Minibinder designs against bacterial pyruvate-flavodoxin oxidoreductase

Target sequence: MNIFVFDTEVYSNTGGQASKASNIGQVAQFAAAGKETKKKSLAEIAMSYGYVYVAQIAMGANPAQTIKAIAEAEAYHGPSLIIGYAPCEMHSIKGGMMHCQEEMKKAVACGYWNLFRFNPDNLKEGKPAFILDSKAPAGGYQEFLMNEARYSRLTREFPERATELFERNEAAAKERYEHLLKLVELYK

Starting binder: GWRLKYLVYVFHRDKNGKRAITRIPVYEDEDDPDSDIKKLIIETKDGVREAYMTFEELMEYIMSLN

Structure prediction before any mutation:
Amino acid sequence: MNIFVFDTEVYSNTGGQASKASNIGQVAQFAAAGKETKKKSLAEIAMSYGYVYVAQIAMGANPAQTIKAIAEAEAYHGPSLIIGYAPCEMHSIKGGMMHCQEEMKKAVACGYWNLFRFNPDNLKEGKPAFILDSKAPAGGYQEFLMNEARYSRLTREFPERATELFERNEAAAKERYEHLLKLVELYK
Amino acid sequence: GWRLKYLVYVFHRDKNGKRAITRIPVYEDEDDPDSDIKKLIIETKDGVREAYMTFEELMEYIMSLN
């Protein structure tokens, strides 16, 4: 069994939800963005089964890592779960392939999205089971959020609330990276 | 309302051992940011249905597809 998941979260928050007259709609969007940075990880839930190969990928950001994760998942004797960051999957953007690739690169570089592979068979062989393929956040997180339609709109309409939420969002991304480093040690 | 969060594609085998691809759209509740409940659109023998599950229940459902 091979499971492939397109994570579309980034674009769905800015869709046809906008009633500027509805403060409830605005609060829900802010809460969803903040809650997303604090939610249970689908990848970690799958890793907790102990027999599932798990990877997070972003093809436009690191095609070599994507190919490696797919090849390992295909070779793995058991279920596999590959979670892909797909910011443009739900939107038919003409000429947007280049923009989607740049968006994926920025998301990984700033730490909004992380790349990793988890192979439970490596534990049996005395090898590291959790491999972190993305580097530490390189900065530019706030610029990345400002380039996202769902976040940039909130900045224009509610600048003080947006600033507070974006700072918490970035802090959560740093905490998430530190957590992933702990997973590298745990499964060493 | 409900917001599309994931598109899940499961490459598995059906009850007859033939290769199958099951597509599961997964939605989050926009009006309850604290909810762990997801809405799924699933195909059953009786047609397309809505189902409501946690992430843990979703993983168990996917694993049950064989």

All structures and outcomes described here are computed predictions, not experimental measurements.

1. The starting binder, the first reference, takes F to Y at position 11 and D to W at position 34. Predicted affinity rises. Binder Y11 keeps its backbone hydrogen bond to target N2 and adds packing against target F4, while binder M59 gains target I45 and A46. This nonpolar contact may outweigh the salt bridge that position 34 loses with target K35. The design becomes the reference.

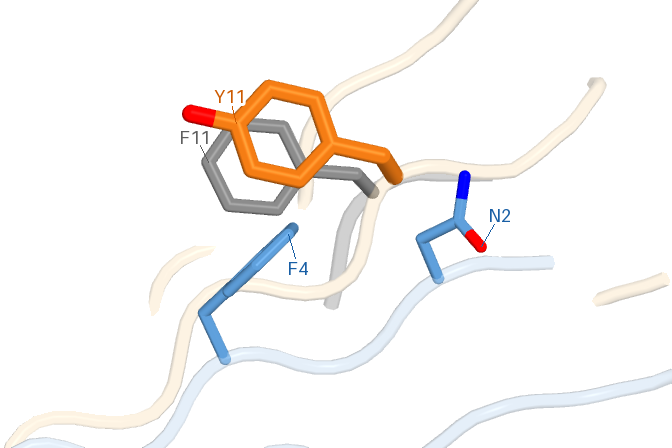
F to Y at position 11, with the old side chain gray, the new one orange, and target N2 and F4 blue. These views use one predicted model apiece and draw its polar contacts as dashes; the description keeps to bonds found in a majority of the models.

2. R to I at position 3, W back to D at position 34 and F to L at position 55 give a better predicted binder. Position 3 still rests on target S12. In the binder's helix, L55 lies against target K40 and I45, where phenylalanine made only glancing contact. Leucine may fit better, though its effect is not isolated. All three substitutions are carried forward.

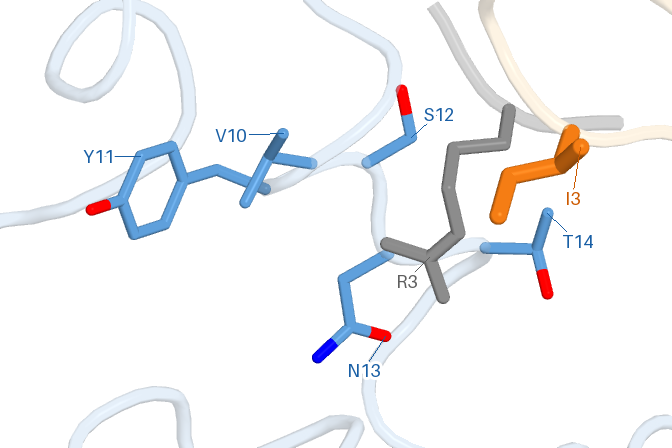
R to I at position 3, with target V10 through T14.

3. With L to K at position 4, V to T at position 8 and E to L at position 60, predicted affinity falls sharply. The binder docks differently: position 4 leaves target T8 for A86, position 8 leaves target V5 for L81 and I83, and position 60 loses its hydrogen bond to target Y49. Making the binder's first strand more polar may disfavor its pairing with the target.

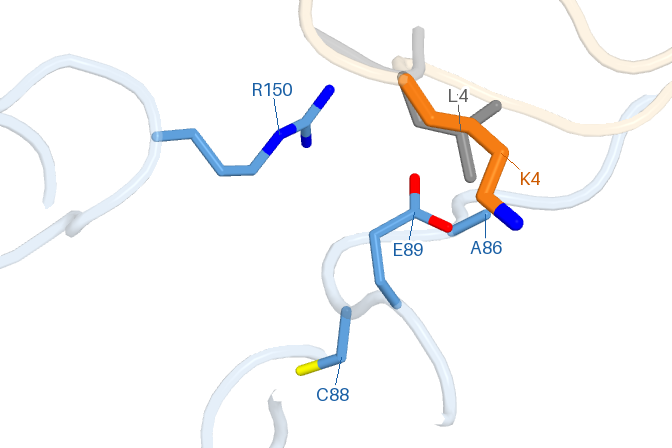
L to K at position 4, with the old binder laid onto the new pose near target A86, E89 and R150.

4. Y to M at position 6, Y to F at position 9 and P to E at position 33 leave predicted binding essentially unchanged. Binder M6 still covers target V5 and L42, and binder F9 holds target F6, so neither tyrosine hydroxyl appears necessary. A new salt bridge from binder E33 to target K38 brings no net gain, and the reference stays.

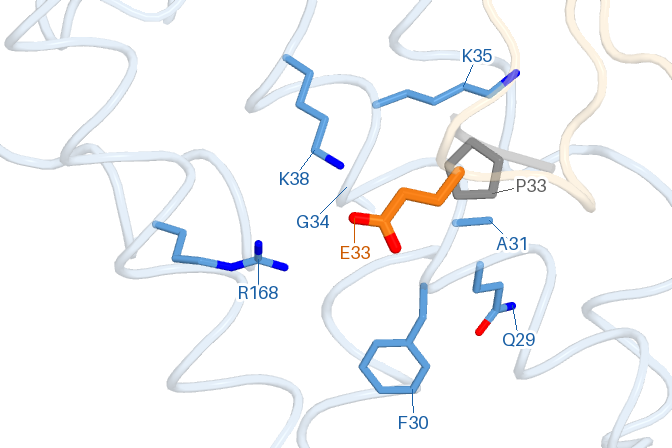
P to E at position 33, with target A31, G34 and K38.

5. L to A at position 4, Y to F at position 11 and L to F at position 65 are together predicted to be harmless, and are not kept. Binder A4 loses the backbone hydrogen bond to target T8, binder F11 still pairs with target N2, and position 65 only grazes target M1, as before.

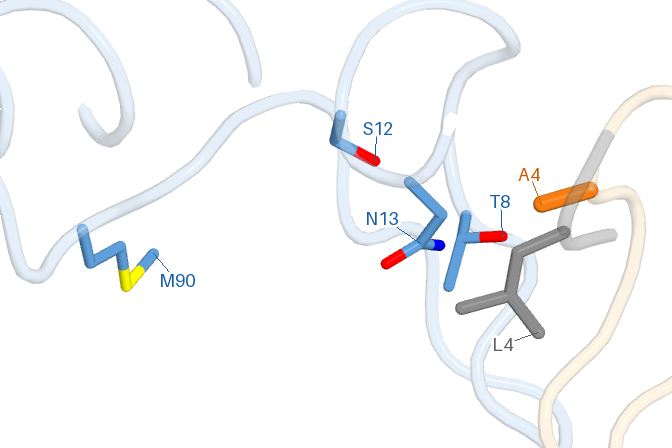
L to A at position 4, with target T8, S12 and M90.

6. I to Y at position 3, L to I at position 7 and V to E at position 10 make a much poorer predicted binder. Position 3 stays on target S12. Binder I7 keeps its backbone bond to target F6 but packs against target T8 instead, and binder E10 loses target I3. A charge beside nonpolar residues and the lost cover on the aromatic ring are both plausible causes.

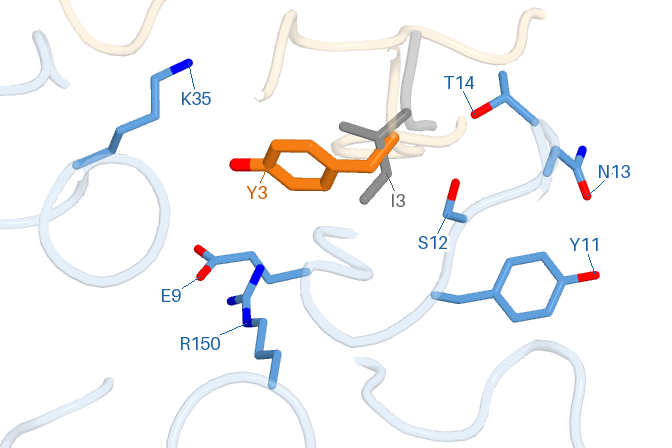
I to Y at position 3, with target E9, Y11 and S12.

7. After Y to L at position 11 and D to E at position 29, the modelled interface deteriorates greatly. The pose shifts, and binder K5 loses its salt bridge to target D7. Yet binder L11 touches target N2 and F4, and position 29 has no stable contact either way, so the local contacts do not explain the drop.

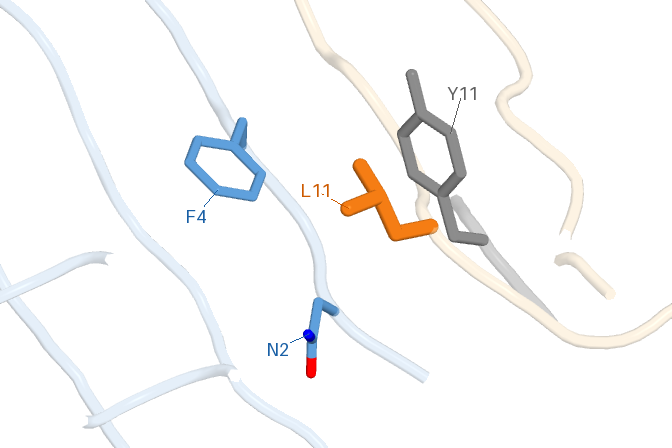
Y to L at position 11, with target N2 and F4.

8. L to I at position 4 and K to V at position 5 leave predicted affinity about level, and the reference stands. Binder V5 gives up the salt bridges to target D7 and E9 but adds a backbone bond to the latter, and both positions still bond to target T8. Backbone pairing seems to matter more than charge here.

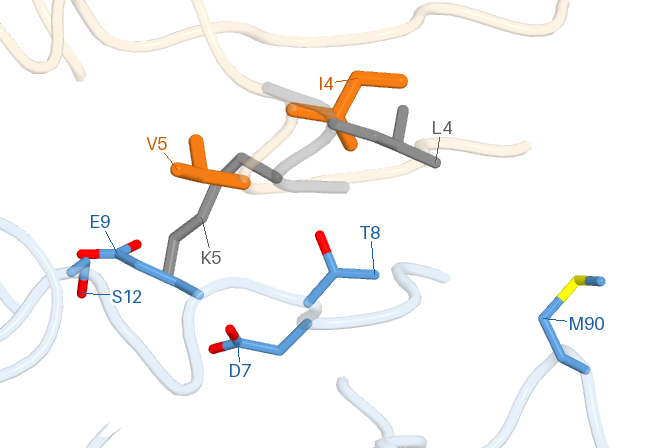
K to V at position 5 and L to I at position 4, with target D7, T8 and E9.

9. With Y to Q at position 9, E to K at position 30 and P to E at position 33, predicted binding is reduced. Binder Q9 still meets target F6, but a polar amide probably suits that ring less well than an aromatic partner. In the binder's loop, K30 reaches target Q17 and E33 makes only faint contact. Binder M59 also loses target L42.

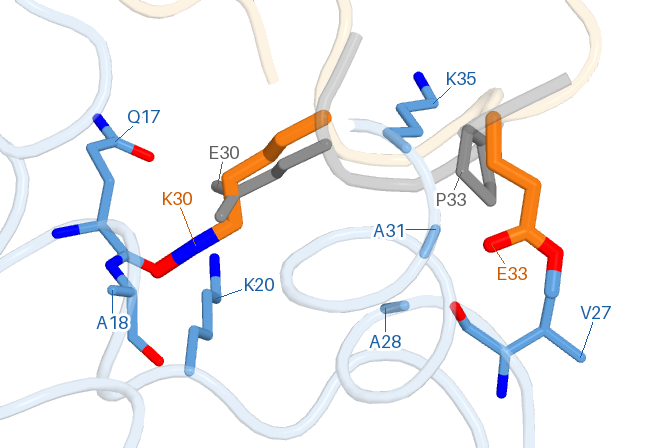
P to E at position 33 and E to K at position 30, with target Q17, A28 and A31.

10. Y to F at position 6, D to T at position 36 and L to V at position 55 are jointly predicted to be harmful. Binder F6 keeps the tyrosine's contacts, and binder V55 trades target K40 for L42 while holding target I45. Position 36 loses its salt bridge to target K40, and binder M59 loses target A46. Either loss could contribute.

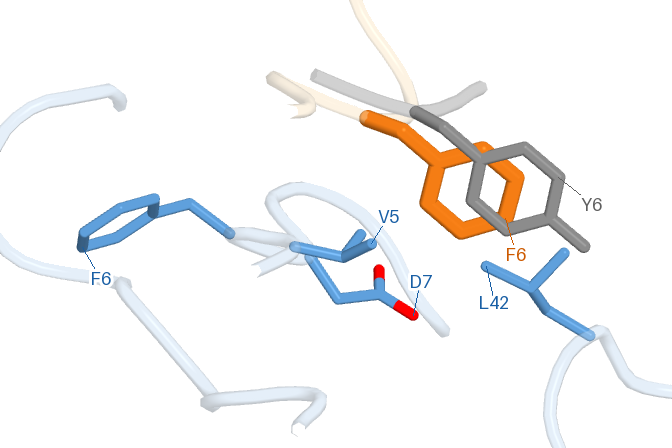
Y to F at position 6, with target V5, D7 and L42.

11. I to W at position 3, E to L at position 30 and L to V at position 55 give a comparable predicted binder, which is not adopted. Binder W3 adds contact with target Y11, position 30 remains peripheral, and binder V55 keeps target I45. Valine alone therefore seems unlikely to explain the previous design's decline.

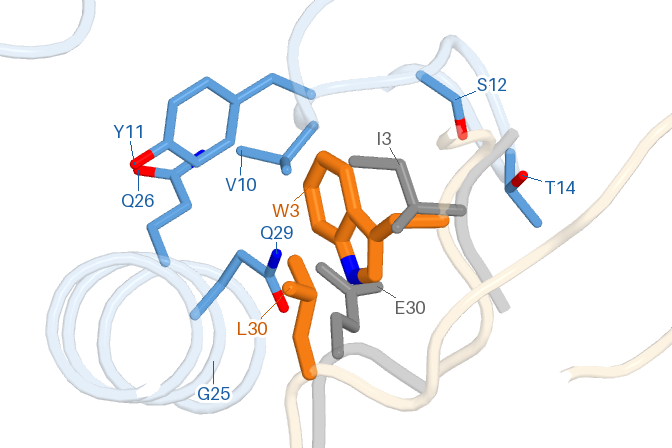
I to W at position 3 and E to L at position 30, with target Y11, S12 and Q29.

12. With E to A at position 56 and M to G at position 59, predicted affinity falls steeply. Binder E56 formed a salt bridge with target K40, and binder M59 spanned target L42, I45, A46 and Y49. Their small replacements hardly reach the target, and the pose shifts. Uncovering this hydrophobic patch is a likely cause, and glycine may also loosen the helix.

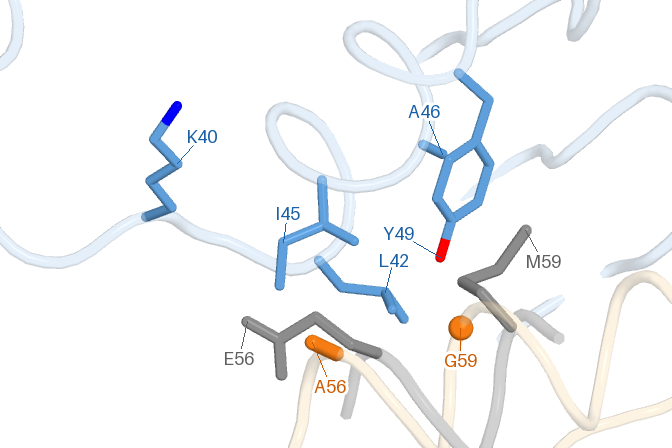
M to G at position 59 and E to A at position 56, with target K40, L42, I45, A46 and Y49.

13. I to R at position 3 and Y to M at position 6 leave predicted binding about the same, so the reference is retained. Binder R3 forms a salt bridge with target E9 but sits near the like charge of target R150, and these effects may cancel. Binder M6 again covers target V5 and L42.

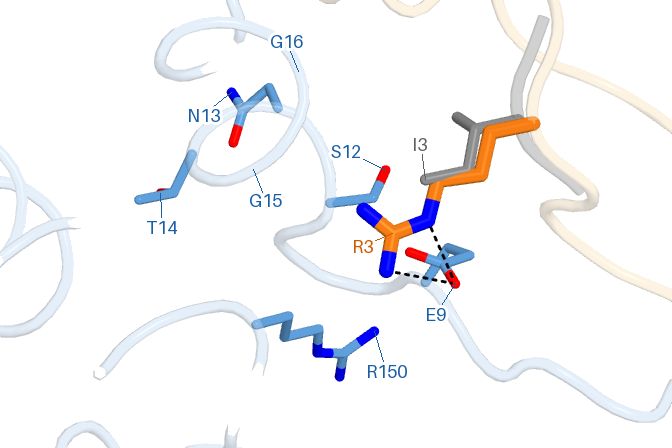
I to R at position 3, with target E9, S12 and R150.

14. With P to A at position 25, L to V at position 40 and M to L at position 63, the modelled interface improves. Binder L63 keeps target Y49 and P79 and exchanges target Y51 for V52, perhaps a snugger fit for a branched side chain. Positions 25 and 40 lie in strands without lasting target contact and could act through the fold. This design becomes the reference.

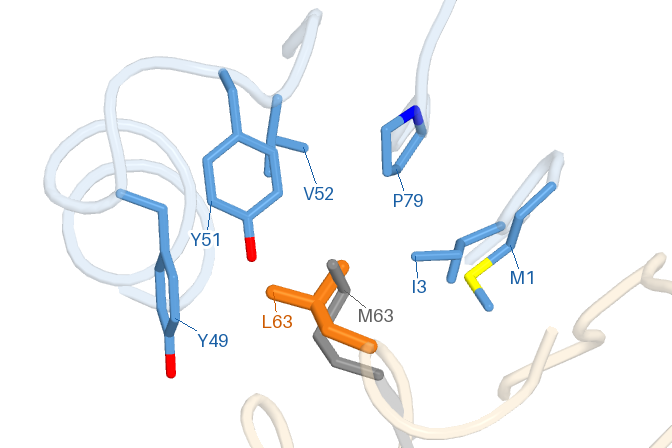
M to L at position 63, with target Y49, Y51, V52 and P79.

15. P to M at position 33 and E to A at position 60 are predicted to be harmless, and are not carried forward. Position 33 leaves target A31, position 60 loses its hydrogen bond to target Y49, and binder D36 loses its salt bridge to target K40. None of these contacts appears essential here.

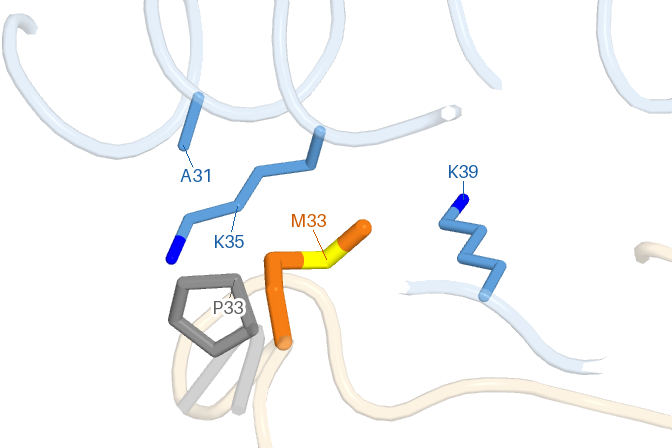
P to M at position 33, with target A31, K35 and K39.

16. After L to N at position 4 and D to E at position 36, predicted affinity holds steady and the reference remains. Binder N4 hydrogen-bonds to target T8, and the longer acid at position 36 preserves the salt bridge to target K40.

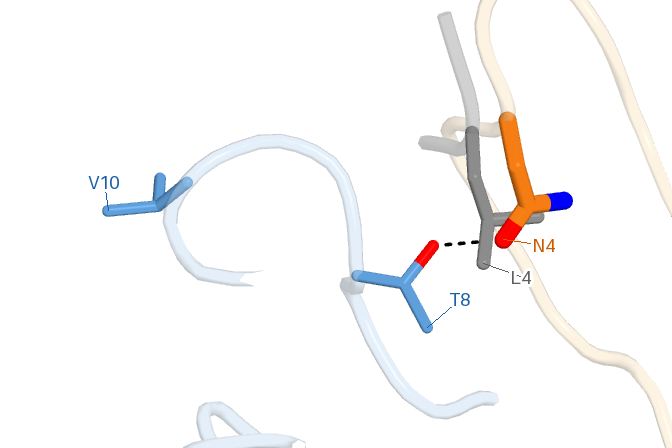
L to N at position 4, with target T8 and V10.

17. L to K at position 4 and Y to E at position 6 yield a poorer predicted binder. In a different pose, binder K4 forms a salt bridge with target E89, and binder E6 leaves target V5, D7 and L42 for I83 and W113. Glutamate probably suits the original nonpolar and acidic site badly. However, design 3 also docks differently with lysine at position 4, so either substitution may be responsible.

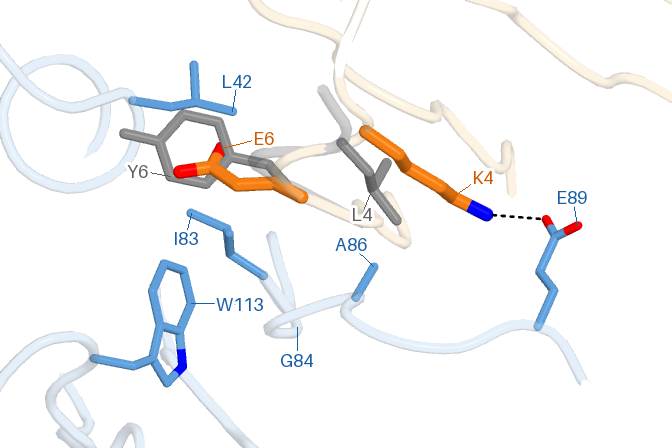
Y to E at position 6 and L to K at position 4, with the old binder laid onto the new pose near target I83, E89 and W113.

Design 14 is the best overall and a far better predicted binder than the start. It carries I3, Y11, A25, V40, L55 and L63.

Final binder: GWILKYLVYVYHRDKNGKRAITRIAVYEDEDDPDSDIKKVIIETKDGVREAYMTLEELMEYILSLN

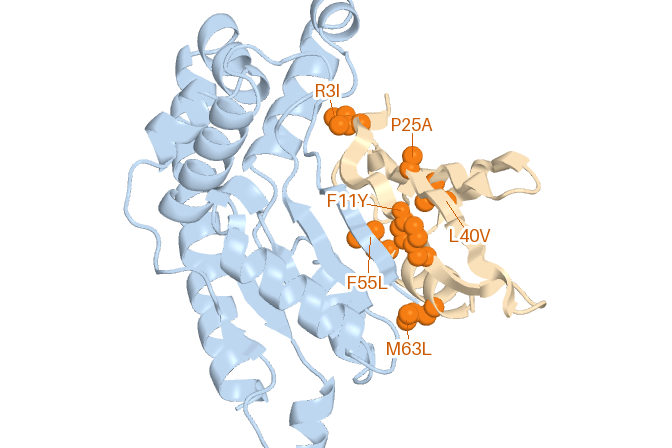
The final complex, with the target pale blue, the binder pale orange and side chains that differ from the start as orange spheres.

The predictions favor a binder whose strand at positions 4 to 11 pairs with the target backbone from N2 to T8. They favor tyrosine or methionine at binder position 6, aromatic rings at 9 and 11 facing target F6 and F4, and retaining the nonpolar binder residues L7, V8 and V10. On the binder's helix, they favor hydrophobic side chains at 55, 59 and 63, covering target L42, I45, A46, Y49 and V52. Acids at binder positions 36 and 56 complement target K40, although the bridge from 36 can be lost without predicted cost.

Binder positions 3, 5 and 33 accept varied side chains. The changes to avoid, each seen only alongside other substitutions, are lysine at 4, acids at 6 or 10, polar residues at 8 or 9, leucine at 11, and very small residues at 56 and 59.